Researcher: The target is a DUF861 domain-containing protein from Rhodanobacteraceae, possibly just one domain of it, and the binder is a nanobody. Both are numbered sequentially, without an antibody scheme.

Target: MPNTLNFANNSVEPETDHPRPDRLLKGNPKRTTWLHYQNPTGEVFAGVWSCEVGAWRIEMGEREDEHFFVTEGACVLTGDDGTAVSCKAGESLVIPAGFKGVFEVTEPLTKHFMIVDRAG

Starting nanobody: QVQLQESGGGLVQAGGSLRLSCTYSGQIEPLMIIGWFRQAPGKERETVATIIVSQGTTQYADAVKGRFTISRDNAKDTVYLEMNSLKPEDTAVYYCASRSVGPHGSFERNWGQGTQVTVSS

Predicted starting complex, target first:
Amino acid sequence: MPNTLNFANNSVEPETDHPRPDRLLKGNPKRTTWLHYQNPTGEVFAGVWSCEVGAWRIEMGEREDEHFFVTEGACVLTGDDGTAVSCKAGESLVIPAGFKGVFEVTEPLTKHFMIVDRAG
Amino acid sequence: QVQLQESGGGLVQAGGSLRLSCTYSGQIEPLMIIGWFRQAPGKERETVATIIVSQGTTQYADAVKGRFTISRDNAKDTVYLEMNSLKPEDTAVYYCASRSVGPHGSFERNWGQGTQVTVSS
């Protein structure tokens, strides 16, 4: 019997990390993840994430898409083809499956995210 | 990269039990999720159960709730799938896989080689 979930009324223990050294390009930003929701099949994840200024390489899986909405700060995603797209507070971005490039946080960022990563 | 090795598959009669093991090694990241997945011939791979290794939080596919239990032993870097009340439709190759939940791509989705589970009637 699933219920709707308001993140404001859901207490989760955050976890922190830093980009892997072999992917890191600028700074050594601390990243904090509050994973509020995981669907029963482990394919859909939703939560809140924050990150200090920095940049690192990302590669999305073949079946992995992410939408996020920025509530504070700013970022720039630059694809391996050189195309850069910015996202700042009040804006949303989709990182599509298969994307390869750089995620750069230019102002300390908080975003609300949903990831779909289809099994199989 | 995380490397994964499954073991424990085999042939069992309907109603029987098996325990699968998934031993992992390599770089372990926060919010690492290990899952068991299965693929029957001619079918798409499907999720069976997952566990967040650091927190112990579990999820189960509806088809296995009440029959299968996922668990961890962090001292042995191993995740288990206890399969009880097995049915012929549980016959599949079972894989373990890992990912870390970072909203920035899943470099870390890594698959084991699979272990066959066959349930005879």
């Amino acid at each position: 019997m699933p219920n709707t979930l308001n993140f404001a009324n859901n207490s989760v223990e955050p976890e922190t990390d830093h980009p892997r050294p072999d992917r890191l390009l600028k700074g050594n930003p601390k990243r904090t993840t509050w994973l509020h929701y995981q669907n029963p099949t482990g394919e859909v994840f939703a939560g809140v994430w924050s990150c200090e200024v920095g940049a690192w390489r990302i590669e999305m899986g073949e079946r992995e898409d992410e939408h996020f909405f920025v509530t504070e700060g700013a970022c720039v995603l630059t694809g391996d083809d050189g195309t850069a797209v910015s996202c700042k507070a009040g804006e949303s971005l989709v990182i599509p499956a298969g994307f390869k490039g750089v995620f750069e946080v230019t102002e300390p960022l908080t975003k609300h995210f949903m990831i779909v990563d289809r099994a199989g | 990269q995380v490397q994964l090795q499954e073991s424990g598959g085999g042939l069992v009669q309907a109603g029987g039990s098996l325990r699968l093991s998934c031993t992992y090694s390599g770089q372990i990241e926060p919010l690492m999720i290990i899952g068991w997945f299965r693929q029957a011939p001619g079918k798409e791979r499907e999720t069976v159960a997952t566990i967040i290794v650091s927190q112990g939080t579990t999820q189960y596919a509806d088809a296995v709730k009440g029959r299968f239990t996922i668990s961890r032993d962090n001292a042995k870097d191993t995740v288990y799938l206890e399969m009880n009340s097995l049915k012929p439709e549980d016959t599949a190759v079972y894989y373990c896989a890992s990912r870390s939940v970072g909203p920035h791509g899943s470099f870390e989705r890594n698959w084991g080689q699979g272990t066959q589970v066959t349930v005879s009637s």

Where does it sit?

Modeller: Mostly across target strands, where aromatic residues such as Phe45 and Trp49 lie near acidic Glu15, Glu64 and Asp117. All the structures and binding effects here are computed, not measured.

Researcher: With that design as the current lead, what does R99P do? The binder's Arg99, in CDR3, rests against target Phe45 and forms salt bridges with Glu64 and Asp117.

Modeller: The variant underperforms in silico, and its placement on the target is uncertain. Proline cannot pair with either acid and restricts the backbone, so lost charge, altered loop shape or both may be responsible.

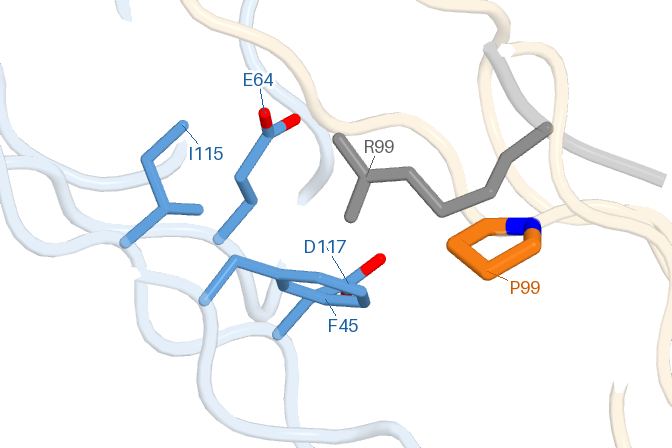
R99P near target Phe45, Glu64 and Asp117, with the old side chain gray, the new one orange and target residues blue. Throughout, dashed lines are the polar contacts of just the one model drawn; a bond that most other predictions lack is treated as absent in the text.

Researcher: What about L31F with F107H? Leu31 in CDR1 lies against target Glu15 and Thr33, and Phe107 in CDR3 against Arg23.

Modeller: They tie with the current lead in silico, so it stays. Phe31 adds target Leu35 and a backbone hydrogen bond to Glu15, while His107 hydrogen-bonds to Glu64. Binder Arg99 loses its salt bridge to that same acid, so gains and losses may cancel.

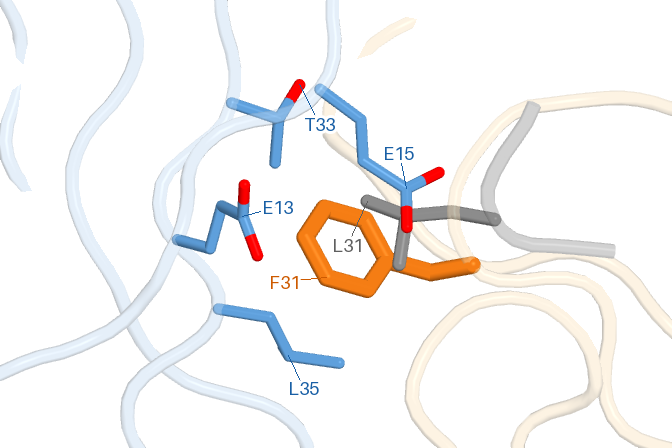
L31F beside target Glu15, Thr33 and Leu35.

Researcher: And P103I with E108Q, both in CDR3? Pro103 touches target Trp49, Lys111 and Phe113, its backbone hydrogen-bonding to the lysine. Glu108 has no consistent partner.

Modeller: There is no real change in silico, and neither is kept. Ile103 retains the aromatic contacts but loses Lys111, and Gln108 meets target Gly61, apparently an even exchange.

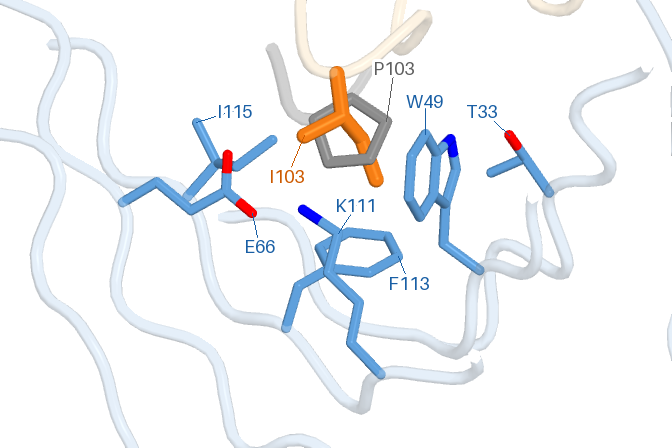
P103I among target Trp49, Lys111 and Phe113.

Researcher: How do L31Y and Q55H fare? Leu31 contacts target Glu15 and Thr33, and Gln55 in CDR2 hydrogen-bonds to Glu15.

Modeller: Together they underperform in silico. Tyr31 gains Leu35 and a backbone bond to Glu15 but leaves Thr33, while His55 only grazes Glu15. Losing the glutamine's hydrogen bond is a plausible cost, though the tyrosine could contribute.

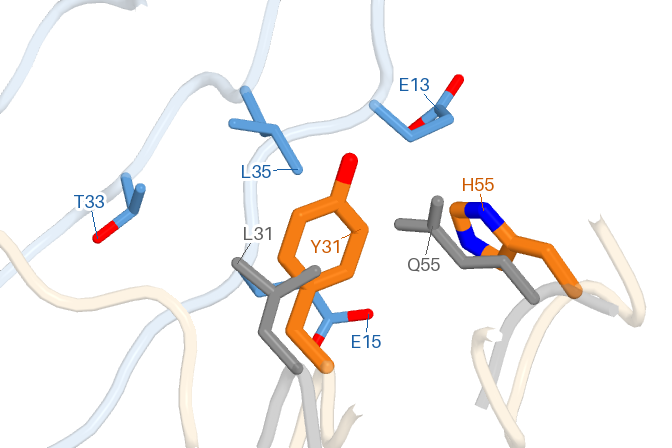
L31Y and Q55H around target Glu15, Thr33 and Leu35.

Researcher: Take S54P with R109N. Ser54 in CDR2 hydrogen-bonds to target Glu15, and Arg109 in CDR3 forms a salt bridge with Asp117.

Modeller: This variant underperforms in silico, with no dependable binding arrangement predicted. Proline lacks serine's hydroxyl and asparagine lacks arginine's charge and reach, so either could deprive a target acid of a partner.

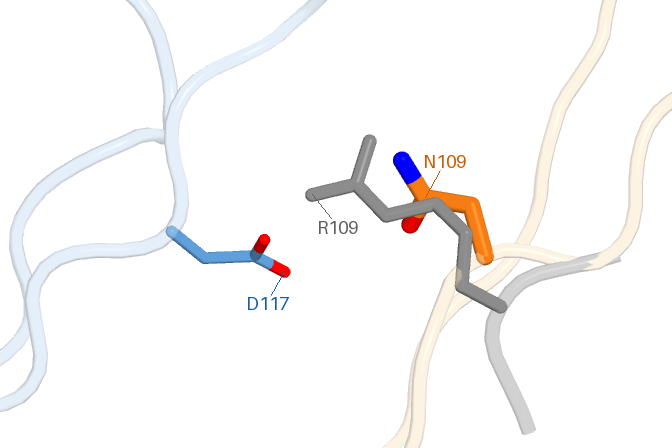
R109N near target Asp117, with the variant laid onto the earlier design's pose.

Researcher: What happens with L31H and H104Y? Leu31 meets target Glu15 and Thr33. His104 in CDR3 nestles among Trp49, Trp56, Ile58 and Phe103 and hydrogen-bonds to Lys111.

Modeller: Against the current lead, the pair underperforms in silico. His31 hydrogen-bonds to both its neighbours, but Tyr104 leaves the aromatic pocket for target Asp17 and Arg31. The larger ring may not fit, and the new polar contacts may not make up for that.

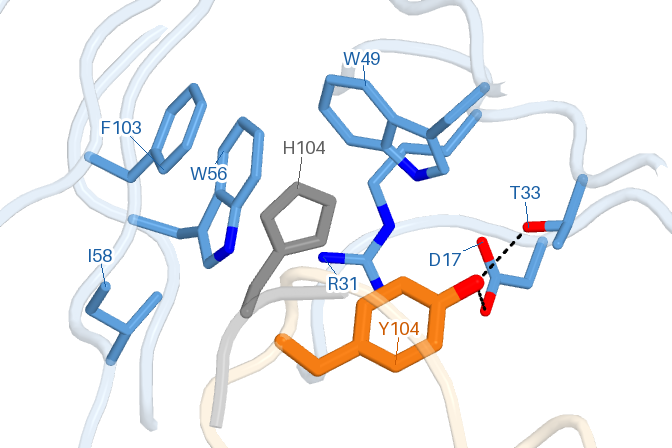
H104Y with target Asp17, Arg31, Trp49 and Trp56.

Researcher: And I33V with G105R? Ile33 in CDR1 leans on target Phe45, while Gly105 in CDR3 just brushes Glu59, Met60 and Glu64.

Modeller: The result is level in silico, so the current lead stands. Arg105 gains a salt bridge to Asp17 and a hydrogen bond to Thr33. But the shorter Val33 no longer reaches Phe45, and binder Val101 loses Leu35, so poorer hydrophobic packing may offset the gain.

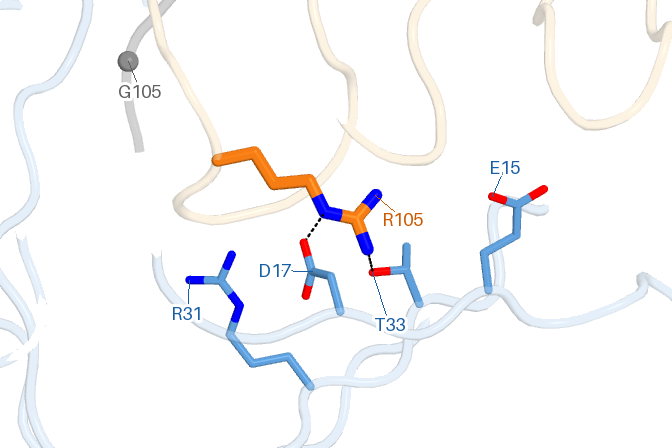
G105R near target Asp17 and Thr33, with the old binder laid onto the new pose.

Researcher: What about Q59K alone? Gln59, in CDR2, lies against target Gln38.

Modeller: It performs about the same in silico and is not kept. Lys59 holds on to Gln38, hydrogen-bonds to its backbone and reaches Pro40. Its charge finds no acidic partner, which may explain why the extra contacts bring no clear benefit.

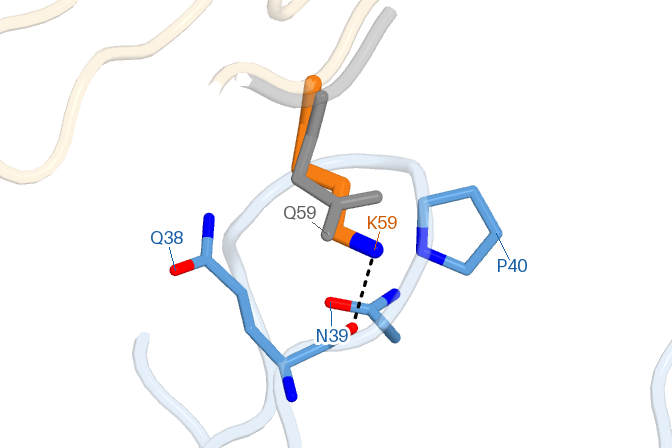
Q59K beside target Gln38, Asn39 and Pro40.

Researcher: Next is R99K with F107G. Arg99 bridges target Glu64 and Asp117 beside Phe45, and Phe107 touches Arg23.

Modeller: This variant outperforms in silico by a wide margin and becomes the current lead, carrying both substitutions forward. Lys99 preserves both salt bridges and the Phe45 contact, while Gly107 makes hardly any contact. Elsewhere, binder Leu31 reaches Leu35, Gln59 bonds to the Asn39 backbone, and Glu108 meets Gly61. Removing the ring may let CDR3 settle better, but the lysine's share cannot be separated out.

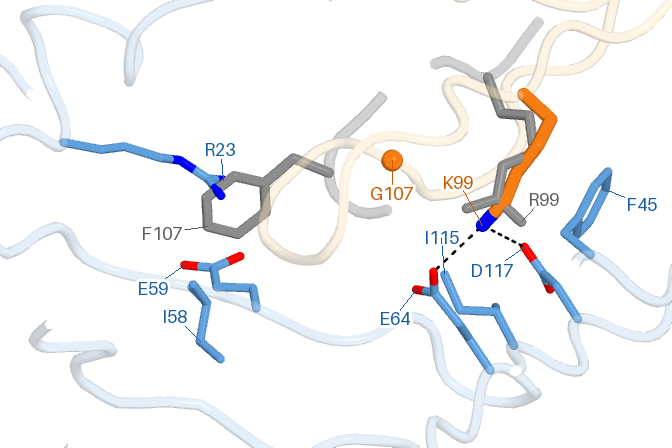
R99K and F107G with target Arg23, Phe45, Glu64 and Asp117.

Researcher: On that design, what does Q55R do? Gln55 now hydrogen-bonds to target Glu15 and the backbone of Glu13.

Modeller: It underperforms in silico. Arg55 forms a salt bridge with Glu15 but gives up the Glu13 bond. As with histidine earlier, glutamine's geometry seems hard to replace, even with a complementary charge.

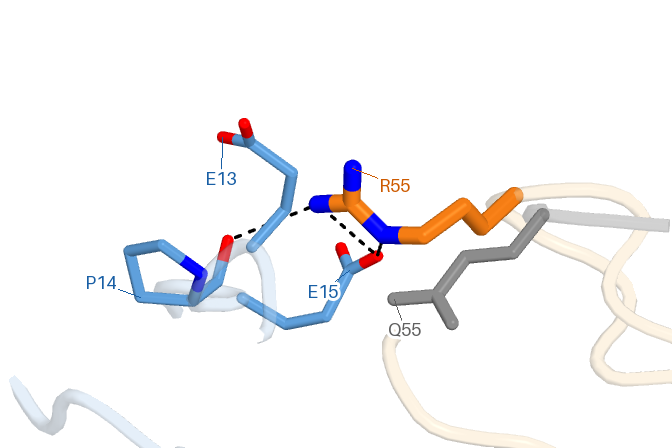
Q55R beside target Glu13, Pro14 and Glu15.

Researcher: And Q27W with R109F? Gln27 in CDR1 hydrogen-bonds to target Arg20. Arg109 bonds to the backbone at Gly42 and Asp117 and touches Ala119.

Modeller: The pair underperforms heavily in silico. Trp27 lies against Arg20 and Pro21 without the hydrogen bond, and Phe109 only skims Ala119. Binder Gln55 also loses its bond to Glu15. Rings apparently make poor replacements for these polar links, though their separate costs are unknown.

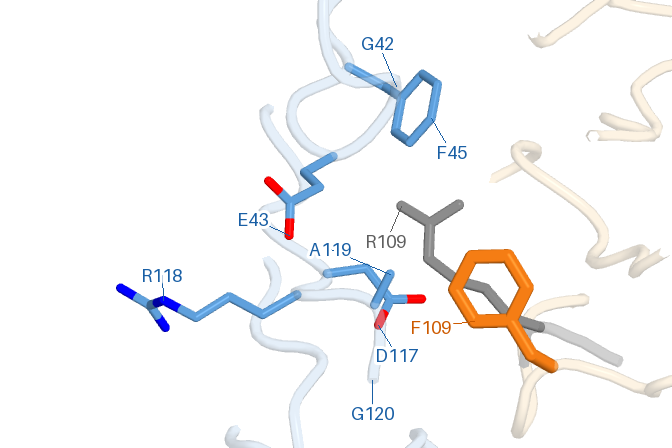
R109F near target Gly42, Asp117 and Ala119.

Researcher: How about Q27Y with E108L? Gln27 has that bond to target Arg20, and Glu108 rests on Gly61.

Modeller: In silico, the variant underperforms. Tyr27 touches Arg20 without hydrogen bonding, and Leu108 merely keeps the Gly61 contact. Binder Leu31 loses Leu35 as well. The missing Arg20 bond may matter, as may placing a greasy side chain beside an acidic loop.

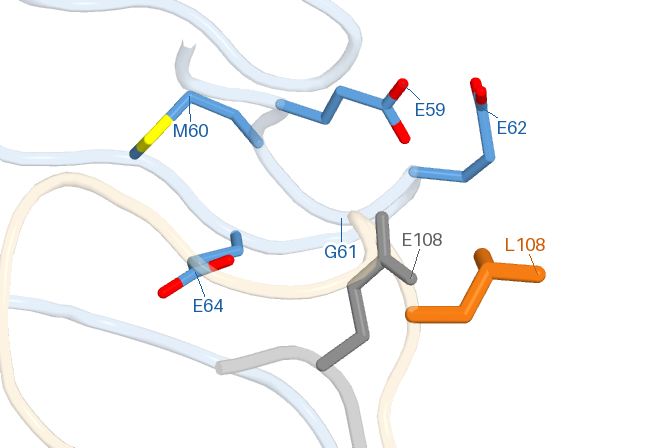
E108L beside target Glu59, Gly61 and Glu62.

Researcher: What about E108N alone, replacing the same glutamate against target Gly61?

Modeller: It outperforms in silico and joins the current lead. Asn108 hydrogen-bonds to the backbone of target Glu62, and a negative charge disappears from beside Glu59, Glu62 and Glu64. Glutamine and leucine also removed that charge without a gain, albeit alongside other substitutions, so the short amide's fit probably matters too.

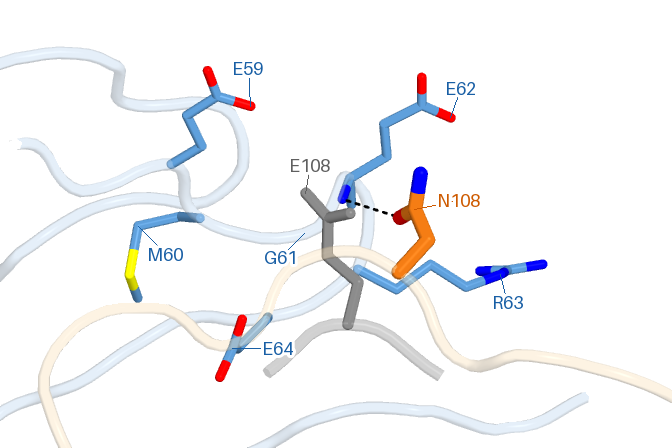
E108N beside target Gly61, Glu62 and Glu64.

Researcher: Consider H104T with G107H. His104 now touches target Arg31, Trp49, Trp56 and Phe103, with hydrogen bonds to Trp49 and, through its backbone, Glu66. Gly107 makes a backbone-to-backbone bond with Glu59.

Modeller: That combination underperforms in silico. Thr104 retains only Arg31. His107 bonds to Glu64 instead of Glu59, and binder Asn108 loses its Glu62 bond. A side chain at 107 may disturb this stretch of backbone, and the lost pocket contacts could add to the cost.

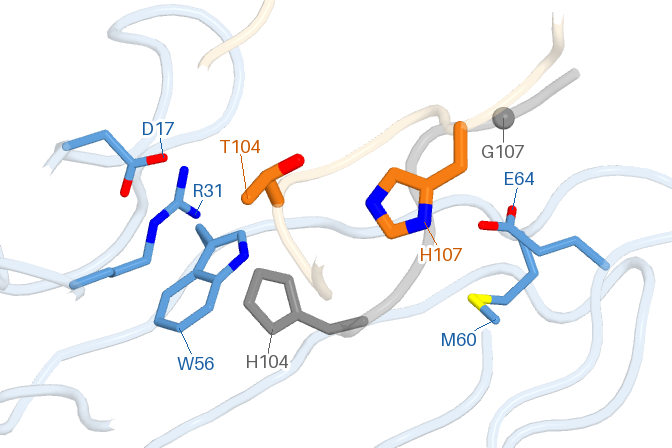
H104T and G107H near target Arg31, Trp56 and Glu64, with the old binder laid onto the new pose.

Researcher: And P103S with H104S? Pro103 contacts target Trp49, Lys111 and Phe113, and His104 sits in the aromatic pocket as just described.

Modeller: The two serines outperform in silico, and both enter the current lead. Ser103 hydrogen-bonds to target Arg31, and Ser104 to Glu66 and Lys111 while still touching Phe103. Binder Gly102 gains backbone bonds to Thr33 and Trp49. The loop may now seat better against the pocket's polar groups. Threonine at 104 made no such bonds, so the benefit may depend on the pair.

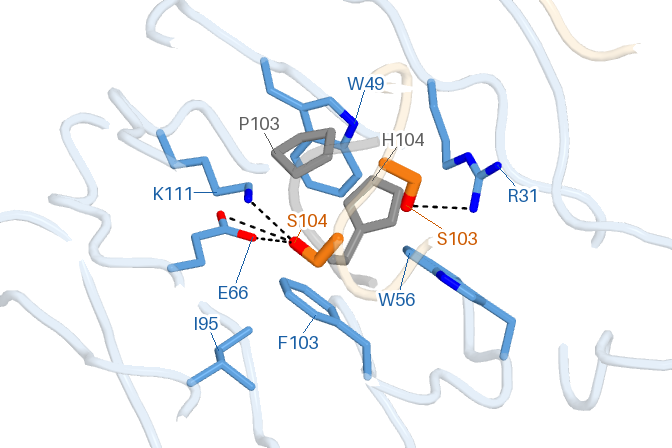
P103S and H104S among target Arg31, Trp49, Glu66 and Lys111.

Researcher: What do E29L and L31H do in CDR1? Glu29 scarcely reaches target Arg20. Leu31 contacts Glu15, Thr33 and Leu35, with a backbone bond to Glu15.

Modeller: They match the current lead in silico and are not adopted. Leu29 has no lasting contact, and His31 reproduces leucine's contacts, suggesting some tolerance there. Binder Gln27 loses Arg20 while Ser103 gains Trp49, among shifts that may balance out.

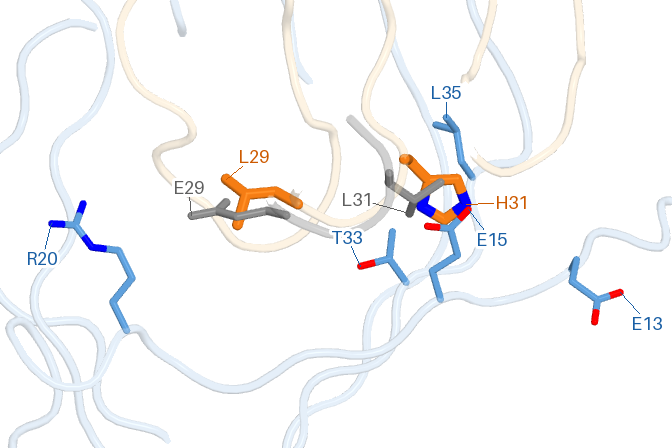
E29L and L31H near target Glu15, Arg20, Thr33 and Leu35.

Researcher: And Q59S with G102F? Gln59 touches target Gln38 and bonds to the Asn39 backbone. The backbone of Gly102, in CDR3, bonds to Thr33 and Trp49.

Modeller: Here the variant underperforms by a large margin in silico. Phe102 contacts Thr33, Leu35, Phe45 and Phe113 but keeps only the Trp49 bond, and Ser59 touches Thr41 instead of its old partners. The nanobody shifts, and its Gln27 loses Arg20. The ring may wedge the binder out of position, although the shorter serine could share the blame.

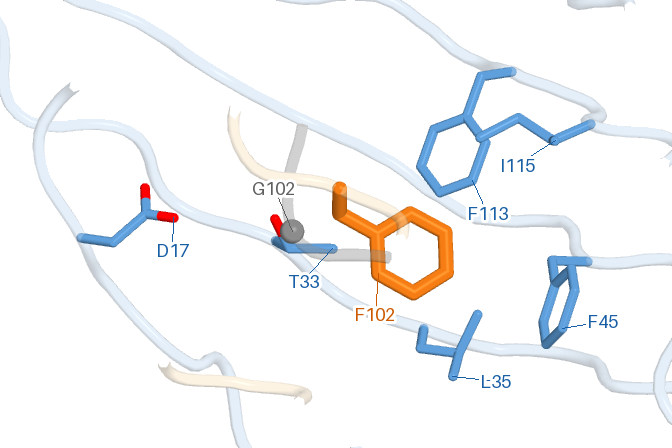
G102F among target Thr33, Leu35, Phe45 and Phe113.

Researcher: Which design comes out best overall?

Modeller: The one carrying R99K, P103S, H104S, F107G and E108N, all in CDR3. It far outperforms the starting nanobody in silico, and its interface is predicted with confidence.

Final nanobody: QVQLQESGGGLVQAGGSLRLSCTYSGQIEPLMIIGWFRQAPGKERETVATIIVSQGTTQYADAVKGRFTISRDNAKDTVYLEMNSLKPEDTAVYYCASKSVGSSGSGNRNWGQGTQVTVSS

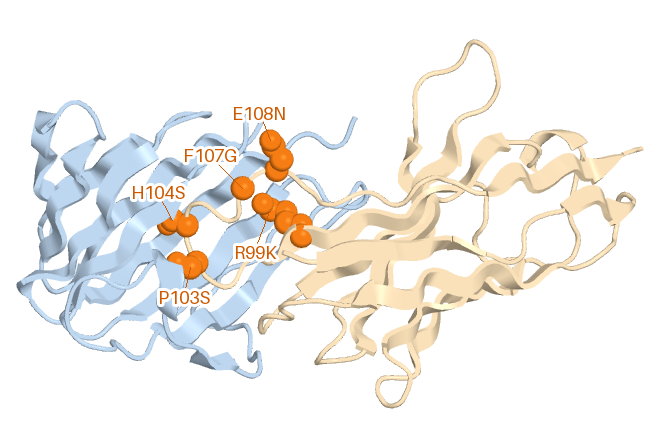
The whole final complex, with the target pale blue, the binder pale orange and side chains that differ from the start as orange spheres.

Researcher: So what does this target want from a binder?

Modeller: The predictions favor a positive side chain at binder position 99 between target Glu64 and Asp117, with Arg109 bonding to the nearby backbone. They favor small CDR3 residues: glycines at 102 and 107 for backbone hydrogen bonds, serines at 103 and 104 for target Arg31, Glu66 and Lys111, and asparagine at 108 for the Glu62 backbone.

Around these, binder Leu31, Ile33 and Val101 cover the hydrophobic patch at target Leu35 and Phe45. Binder Ser54 and Gln55 supply neutral hydrogen bonds to Glu15, Gln27 to Arg20, and Gln59 to the Asn39 backbone.

The predictions disfavor proline at 99, arginine at 55 and glutamate at 108. Less certainly, since those substitutions came in pairs, they disfavor proline at 54 and aromatic rings at 27, 102, 107 and 109, as well as tyrosine at 104.